# Tuning a nanobody against an HK97 gp10 family phage protein

The target is an HK97 gp10 family phage protein from *Actinorugispora endophytica*.

Target sequence: MQEIGISLASASPDEWKKVHFQCDALVDTANVKFGVVRPGDSRDRTRPSMDVSKKMRELRNGMYSQGKGTWLTDHHIATRPGKYSIDYGTEPDFTIPPVAGSRKLDLQYFPRDDEHIPDWLRRKLQEEKNE

Starting nanobody, numbered sequentially along the chain: QVQLVETGGGSVQAGDSLTLSCAASERLPYMYSIGWYRQVPGKEREPVAALYLFLGLPNYADSVEGRFTISRDNAKNTMYLRMSSLKPEDTAVYYCAATKYSPYHKDIVYWGQGTQVTVSS

Here is the predicted structure of the unmutated complex.
Amino acid sequence: MQEIGISLASASPDEWKKVHFQCDALVDTANVKFGVVRPGDSRDRTRPSMDVSKKMRELRNGMYSQGKGTWLTDHHIATRPGKYSIDYGTEPDFTIPPVAGSRKLDLQYFPRDDEHIPDWLRRKLQEEKNE
Amino acid sequence: QVQLVETGGGSVQAGDSLTLSCAASERLPYMYSIGWYRQVPGKEREPVAALYLFLGLPNYADSVEGRFTISRDNAKNTMYLRMSSLKPEDTAVYYCAATKYSPYHKDIVYWGQGTQVTVSS
Repeated sequence: MQEIGISLASASPDEWKKVHFQCDALVDTANVKFGVVRPGDSRDRTRPSMDVSKKMRELRNGMYSQGKGTWLTDHHIATRPGKYSIDYGTEPDFTIPPVAGSRKLDLQYFPRDDEHIPDWLRRKLQEEKNE
Repeated sequence: QVQLVETGGGSVQAGDSLTLSCAASERLPYMYSIGWYRQVPGKEREPVAALYLFLGLPNYADSVEGRFTISRDNAKNTMYLRMSSLKPEDTAVYYCAATKYSPYHKDIVYWGQGTQVTVSS
């Protein structure tokens, strides 16, 4: 049972040209960004509610696939007219860098077979090892 | 596997209203979008309206903006398209579609069988 909609509609303006929602997360950290581009190209930043991080952690847990891990970036893009996409495969963009070991810890909670570790994640794990 | 069933199509006159229903065989989690497409014979299906479930945002084609309203009843797993101020140009087979997004594979689109809407002058 997935009652996991995010209450972003109350925070979204009635008129919009493009909406971006992005969560970058590991098991012990999350960074959420929400932005709206309006007709006329003005831009707003909206602070998501505090319970968004909890809902995103529950989502990450529920989307785990054995041997494939779970997403590290969940980027929703809605563009008028009629376009919507979700991108999962990019390297996370953390405003405050995770503490050393956080990526290793995430793989302990959400294991990946070697073929499902993207090159950028492998590089970050190696960098943390050399620090 | 998601199955979608459209109902509510029919013949009406220009200026009338009509509401289409799309019943889903299961509750759709937020990693779906659900919406309506239409097709005139000899042309490709075109998007009409969509509801992005994660964001809770409706999105409409320019040709129906202000006339059509998409909504959802989660308790019944049913989506609606309320069409008002109908024009002969709105005559088409209307399809409900659900797009499943996943980090593990390309998007999967599930289609309904379609319902005919005919708008007479």

Every structure and outcome here is computed, and nothing has been measured.

## Mutant 1

The nanobody mutations are Tyr52 to Phe, Phe54 to Leu and Lys106 to Glu. In CDR2, Tyr52 touches target Ala78 and Tyr84, while Phe54 sits against target Ile6, Phe21, Met56 and His76. Lys106 in CDR3 has no steady partner.

What the trio produces is weaker predicted binding, so the starting design remains the template. No reliable binding geometry emerges to show which mutation is responsible.

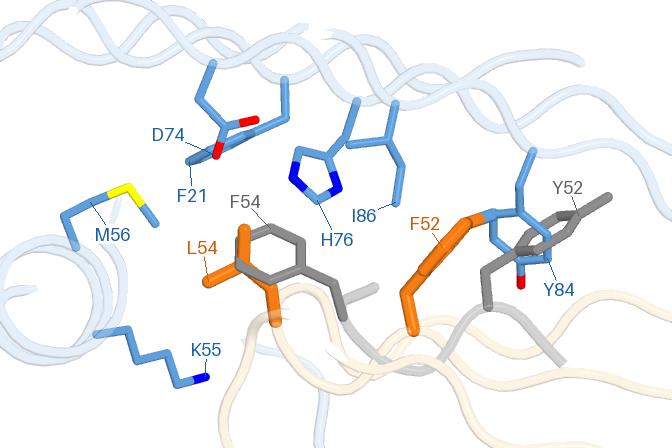
Phe54 to Leu and Tyr52 to Phe, with old side chains gray, new ones orange, and target residues including Phe21, His76 and Tyr84 blue. Each close-up shows one of several predicted models, with close polar atoms joined by dashes; the text counts only contacts that most of the models share.

## Mutant 2

Phe54 to Arg alone replaces the ring lying against target Ile6, Phe21, Met56 and His76.

The predicted outcome is a less stable complex, and the mutation is dropped. The nanobody cannot be placed with confidence, plausibly because burying a charge among mostly nonpolar residues is costly.

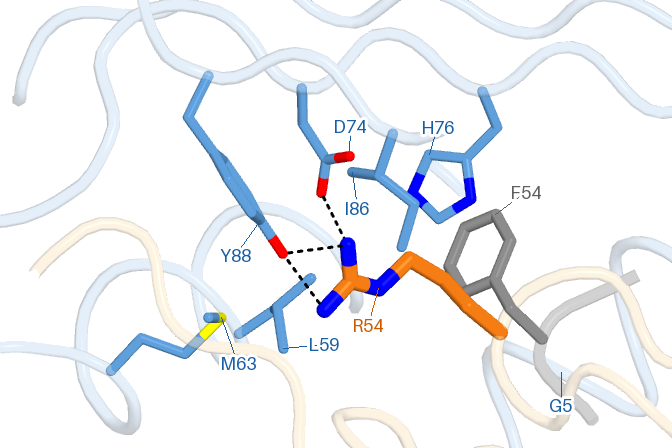
Phe54 to Arg, near target Leu59, Asp74 and His76.

## Mutant 3

This combines Tyr30 to Phe, Tyr52 to Phe, Phe54 to Glu and Pro103 to Ser. Besides the CDR2 contacts above, it involves Tyr30 (CDR1) on target Ile4 and Pro103 (CDR3) on target Met63 and Tyr88.

Against the template, it is predicted to be a far poorer binder, with no dependable pose. Charge at position 54 is again a suspect, though any of the other mutations may contribute.

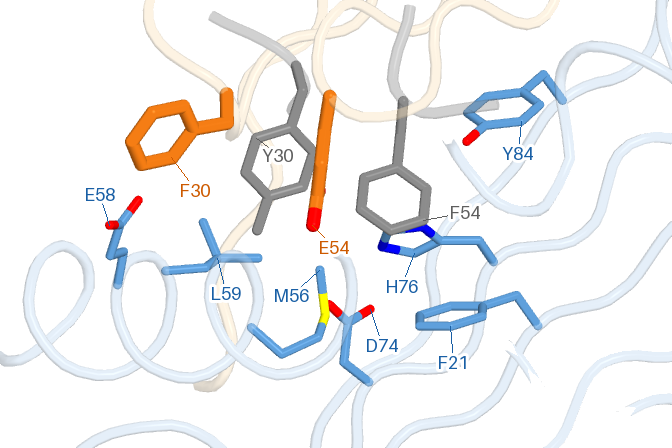
Phe54 to Glu and Tyr30 to Phe, with target Phe21, Met56 and Glu58.

## Mutant 4

Next come Ser33 to Asn, Phe54 to Met and Tyr104 to Asp. Ser33 in CDR1 has no lasting contact, and Phe54 occupies the patch around target Phe21. Tyr104 in CDR3 hydrogen-bonds to the target backbone at Met63 and Gly69 and leans on Ser65 and Lys68.

In our calculations, this set weakens binding, so the template stands. The pose is uncertain. Methionine keeps position 54 nonpolar, so losing the Tyr104 ring may be part of the cost.

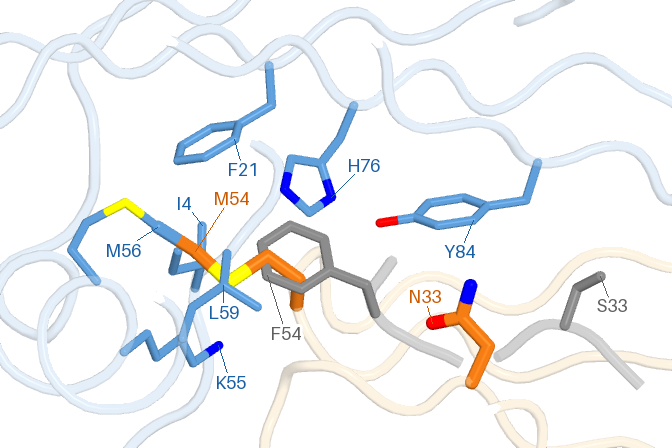
Phe54 to Met and Ser33 to Asn, with target Phe21, Met56 and Tyr84.

## Mutant 5

The mutations are Ala50 to Ser, Phe54 to Leu and Tyr104 to Phe. Ala50 in CDR2 has no regular partner, Phe54 lies on the target's Phe21 patch, and Tyr104 meets the target between Met63 and Gly69.

Together they strengthen predicted binding, and this becomes the template. Leu54 touches target Phe21, Lys55, Met56 and His76, and its backbone hydrogen-bonds to Lys55. Phe104 gives up the tyrosine's hydrogen bonds but lies along target Ser65, Lys68, Gly69 and Thr70. Ser50 makes no steady contact.

CDR1 also changes partners: Tyr30 leaves target Ile4 and joins Pro29 against target Glu58, which forms a salt bridge with nanobody Arg27. Leu54 was also in mutant 1, so its value seems to depend on the accompanying mutations.

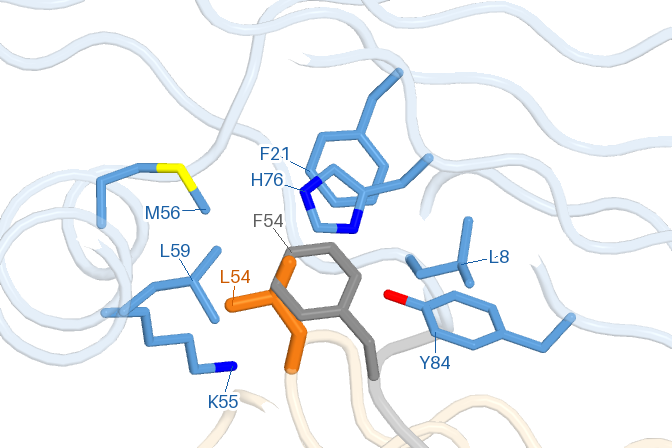
Phe54 to Leu, among target Phe21, Lys55, Met56 and His76.

## Mutant 6

Here we have Met31 to Arg, Leu54 to Arg, Ser102 to Asp and Pro103 to Leu. Met31 in CDR1 touches target Gly62 and Met63, and Leu54 covers the Phe21 patch. Pro103 rests on target Met63 and Tyr88, which Ser102 only grazes.

What these produce is much weaker predicted binding, without a credible pose, and none is kept. Three new charges facing largely nonpolar surface are a likely cause.

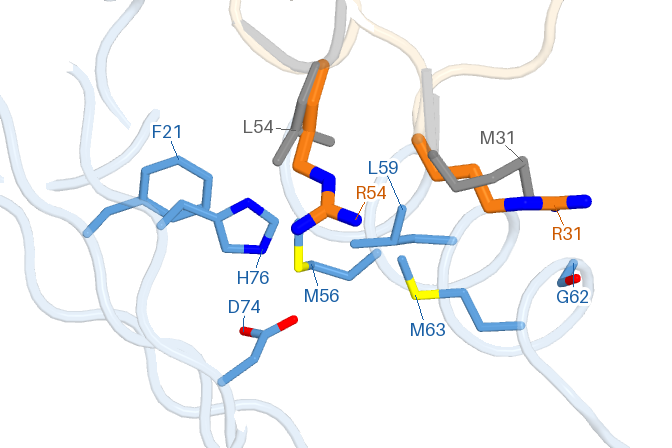
Leu54 to Arg and Met31 to Arg, laid onto the template's pose near target Phe21, Met56 and Met63.

## Mutant 7

This one carries Pro29 to Gly, Ser33 to Ile, Tyr52 to Ser and Tyr101 to Ser. Pro29 touches target Glu58, Tyr52 target Tyr84, and Tyr101 (CDR3) target Ile86, while Ser33 lacks a steady partner.

Compared with the template, it is predicted to be a better binder, and all four mutations carry forward. Ile33 reaches target Tyr84, Ser85 and Ile86, Ser52 still meets Tyr84, and Ser101 touches Ile86 and Tyr88. Pro103 trades target Met63 for Trp71. Gly29 disengages, and the Arg27 salt bridge and Met31's contact with target Gly62 disappear.

Trimming two tyrosines may let isoleucine settle against the target strand, although no mutation is isolated here.

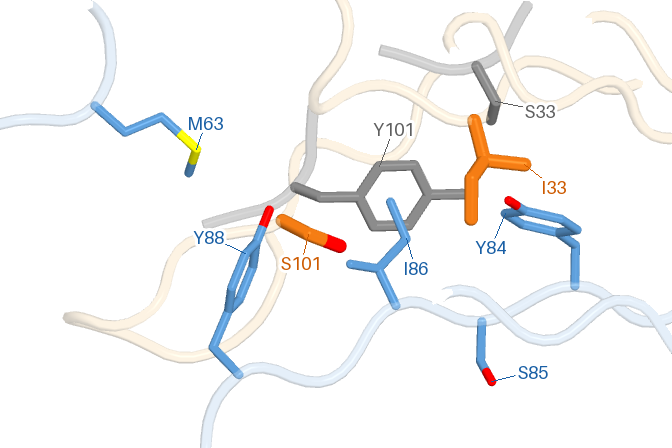
Tyr101 to Ser and Ser33 to Ile, beside target Tyr84, Ser85, Ile86 and Tyr88.

## Mutant 8

The set is Leu54 to Glu, Leu55 to Tyr and Ser102 to Phe. Both CDR2 leucines touch target Phe21, with Leu54 also on Lys55, Met56 and His76. Ser102 brushes target Met63 and Tyr88.

The computed outcome is a greatly destabilized complex, so the template stays. No convincing pose appears, as with every charged residue tried at position 54, which suggests that this site needs a nonpolar group.

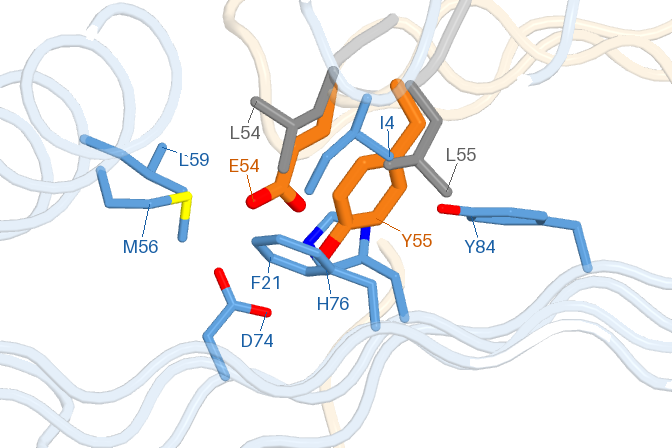
Leu55 to Tyr and Leu54 to Glu, superimposed on the template's pose near target Phe21, Met56 and His76.

## Mutant 9

Ile33 to Phe comes with Leu57 to Ile and Asn59 to Trp. Ile33 lies along target Tyr84 to Ile86. In CDR2, Leu57 touches target Leu8, Trp16 and Val19, while Asn59 rests on target Trp16 and Gly82 and hydrogen-bonds to the backbone of Thr79, Gly82 and Lys83.

Our calculations predict far weaker binding, and the set is discarded. Placement is unreliable, but tryptophan probably cannot reproduce the small amide's hydrogen bonds.

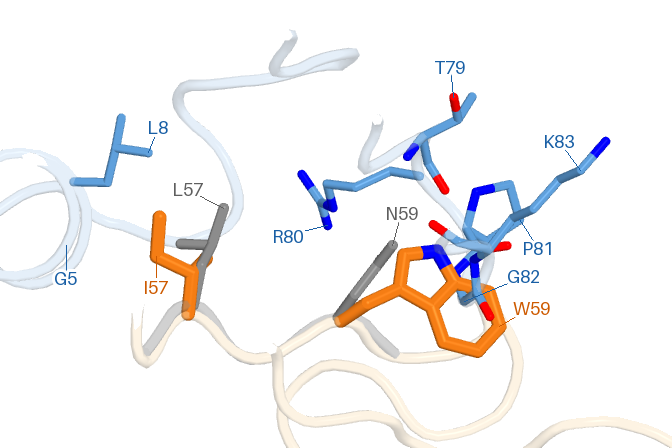
Asn59 to Trp and Leu57 to Ile, overlaid on the template's pose with target Leu8 and Thr79 through Lys83.

## Mutant 10

Leu55 to Thr changes a single side chain that rests on target Phe21.

It weakens predicted binding and is not kept. Thr55 only skims target Ile6, Ser7, Leu8 and His76. Pro103 regains target Met63, while Ser101 loses target Tyr88. Threonine is probably too short and polar to cover Phe21 as leucine does.

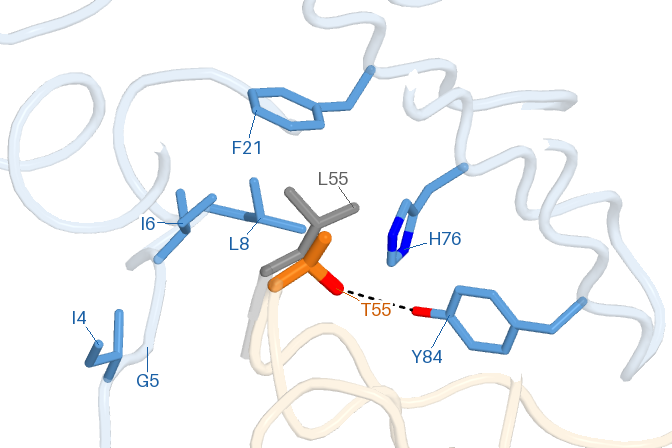
Leu55 to Thr, near target Ile6, Leu8, Phe21 and His76.

## Mutant 11

Asn59 to His replaces the amide bonded to the target backbone at Thr79, Gly82 and Lys83.

What this swap yields is much weaker predicted binding. His59 touches target Trp16, Ala78, Gly82 and Tyr84, but hydrogen-bonds only to the Lys83 backbone. Ser101 loses target Ile86 and Tyr88, while Pro103 picks up target Met63. Added packing apparently cannot make up for well-aligned hydrogen bonds.

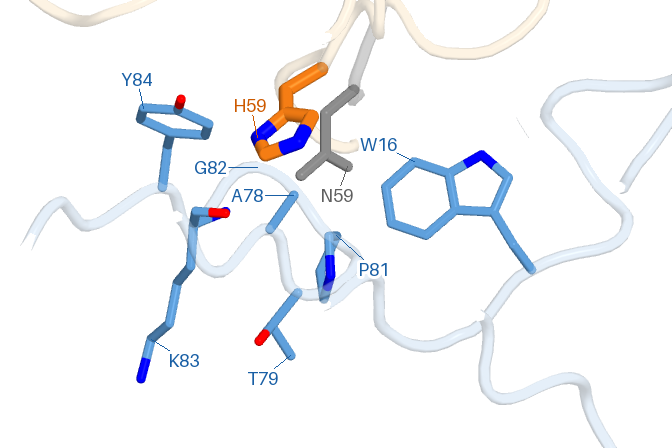
Asn59 to His, with target Trp16, Gly82, Lys83 and Tyr84.

## Mutant 12

Asn59 to Glu alters the same residue, between target Trp16 and the turn around Gly82.

The modelled outcome is a far less stable complex, so asparagine stays. Glu59 keeps only target Gly82, through packing and a backbone hydrogen bond. Ile33 and Ser101 lose target Ile86 and framework Asp62 loses target Pro81, though Met31 regains target Gly62. Glutamate is longer and its carboxylate cannot donate hydrogen bonds, which likely suits this turn poorly.

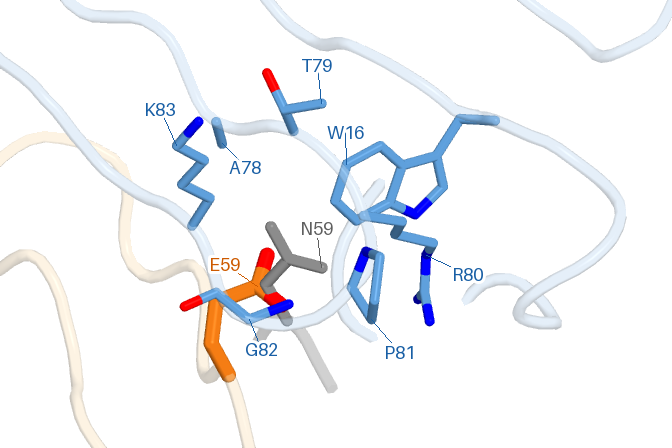
Asn59 to Glu, beside target Trp16, Thr79, Gly82 and Lys83.

## Mutant 13

Ser52 to Trp enlarges a residue that touches target Tyr84.

Against the template, this is predicted to make a poorer binder. Trp52 hydrogen-bonds to target His76 and contacts His76, Tyr84 and Ile86, and Pro103 gains target Met63. However, Ile33 and Ser101 both lose target Ile86, so the indole may win its contacts by displacing its neighbours.

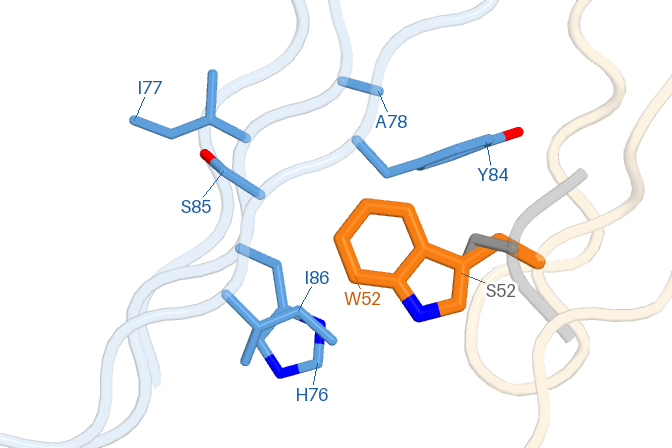
Ser52 to Trp, with target His76, Tyr84 and Ile86.

## Mutant 14

The mutations are Ser52 to Leu, Leu55 to Lys and Ser101 to Ala. Ser52 touches target Tyr84, Leu55 target Phe21, and Ser101 target Ile86 and Tyr88.

In our calculations, binding falls sharply, and the template is unchanged. There is no trustworthy pose to inspect, but a penalty for lysine would fit the nonpolar preference suggested by Thr55.

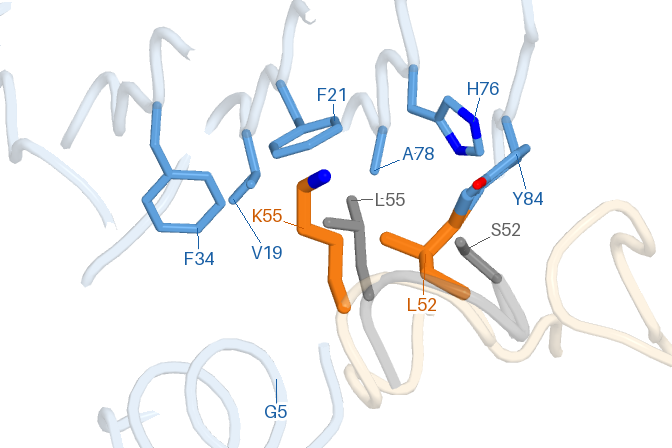
Leu55 to Lys and Ser52 to Leu, near target Val19, Phe21 and Tyr84.

## Mutant 15

This combines Ile33 to Tyr, Leu54 to Phe and Leu55 to Phe. Ile33 sits on the target's Tyr84 strand, and the leucines share its Phe21 patch.

The three rings greatly weaken predicted binding and are dropped. The nanobody shifts: Phe54 meets target Phe21, Val32, Val52, Ser53 and Met56, with a backbone hydrogen bond to Ser53. Phe55 moves to target Ala25, Thr29, Ala30 and Arg57, and Tyr33 makes only glancing contacts. Tyr30, Leu57 and Asp62 lose target Lys55, Trp16 and Pro81, respectively. The combined bulk probably does not fit the earlier arrangement.

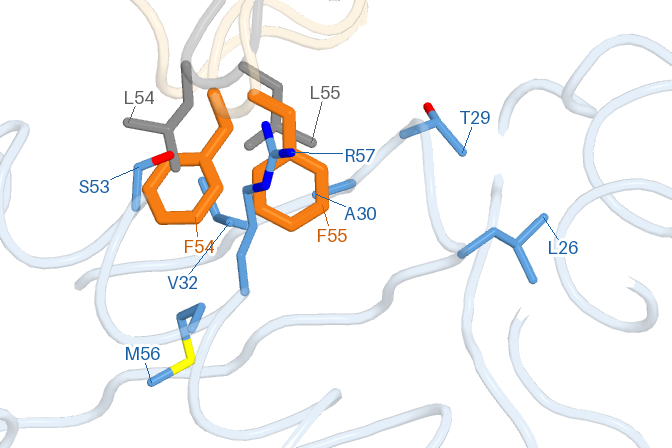
Leu54 to Phe and Leu55 to Phe, with the template laid onto the mutant's pose near target Thr29, Val32, Ser53 and Met56.

## Mutant 16

Met31 to Asn changes a CDR1 residue lying against target Leu59 and Met63.

The predicted outcome is a more stable complex, making this the template. Asn31 keeps target Met63 and gives up Leu59. The contacts do not explain the gain.

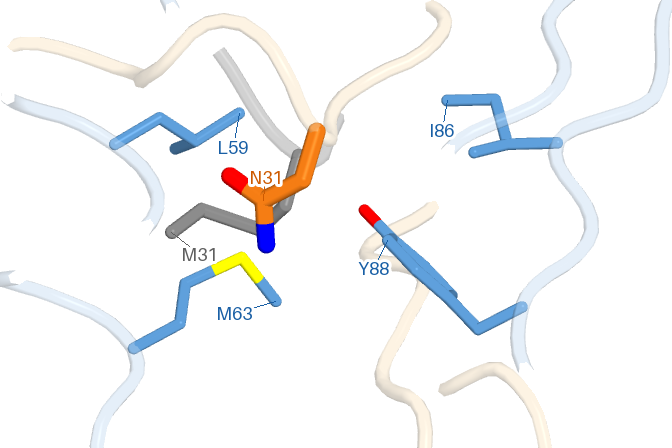
Met31 to Asn, near target Leu59 and Met63.

## Mutant 17

Here the mutations are Ser52 to Leu, Leu54 to Thr and Pro103 to Trp. Ser52 touches target Tyr84, Leu54 target Phe21, Met56 and His76, and Pro103 target Trp71 and Tyr88.

Relative to the template, the result is predicted to be a far poorer binder. Leu52 adds target Ile86, Trp103 adds target Thr70 and Thr90, and Asn59 and Phe104 also gain interactions. Thr54 touches and hydrogen-bonds to target His76 but loses Phe21 and Met56. Asn31 loses target Met63, Leu55 loses target His76, and Tyr60 loses its backbone bond to target Gly82. Uncovering the nonpolar patch may outweigh the additions.

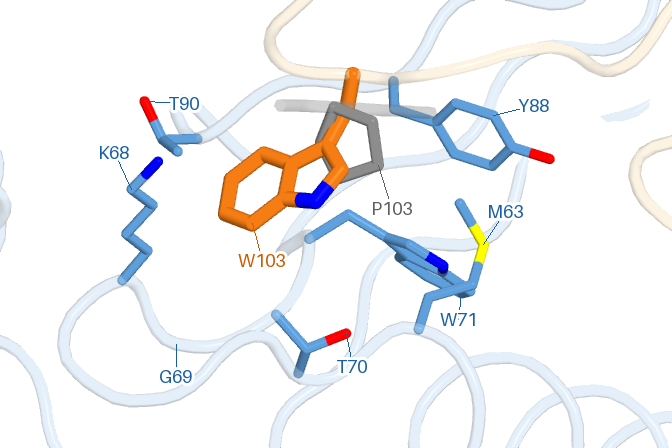
Pro103 to Trp, with target Thr70, Trp71, Tyr88 and Thr90.

## What this target wants from a binder

The best design is mutant 16, which accumulates the mutations of mutants 5, 7 and 16. It is predicted to bind far better than the start, with moderate confidence in the modelled interface.

Final sequence: QVQLVETGGGSVQAGDSLTLSCAASERLGYNYIIGWYRQVPGKEREPVASLSLLLGLPNYADSVEGRFTISRDNAKNTMYLRMSSLKPEDTAVYYCAATKSSPFHKDIVYWGQGTQVTVSS

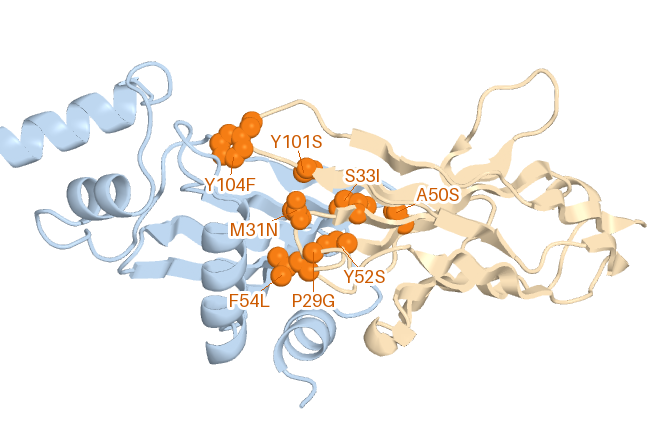
The final complex, with the target pale blue, the nanobody pale orange and side chains that differ from the start as orange spheres.

The predictions favor an interface centred on CDR2. Leu54 and Leu55 cover the patch around target Phe21 and His76, and Leu57 rests on target Trp16 and Val19. Asn59 bonds to the target backbone at Thr79, Gly82 and Lys83. Single mutations support Asn59 most strongly, followed by Leu55 and serine over tryptophan at 52. From the framework, Tyr60 bonds to target Gly82, Asp62 touches target Pro81, and Glu65 forms a salt bridge with target Arg80.

Around this core, they favor Ile33 with small residues at 50, 52 and 101 along target Tyr84 and Ile86, plus Phe104 against target Ser65 and Lys68, though these all arrive in groups. Pro103 sits on target Trp71 and Tyr88, and Tyr30 on target Lys55 and Leu59. Asparagine is preferred to methionine at 31.

They argue against charge at 54, polar residues at 55, replacing Asn59, and probably extra bulk at 33 or 52. A larger side chain that gains contacts can still lower predicted affinity, so check what its neighbours lose.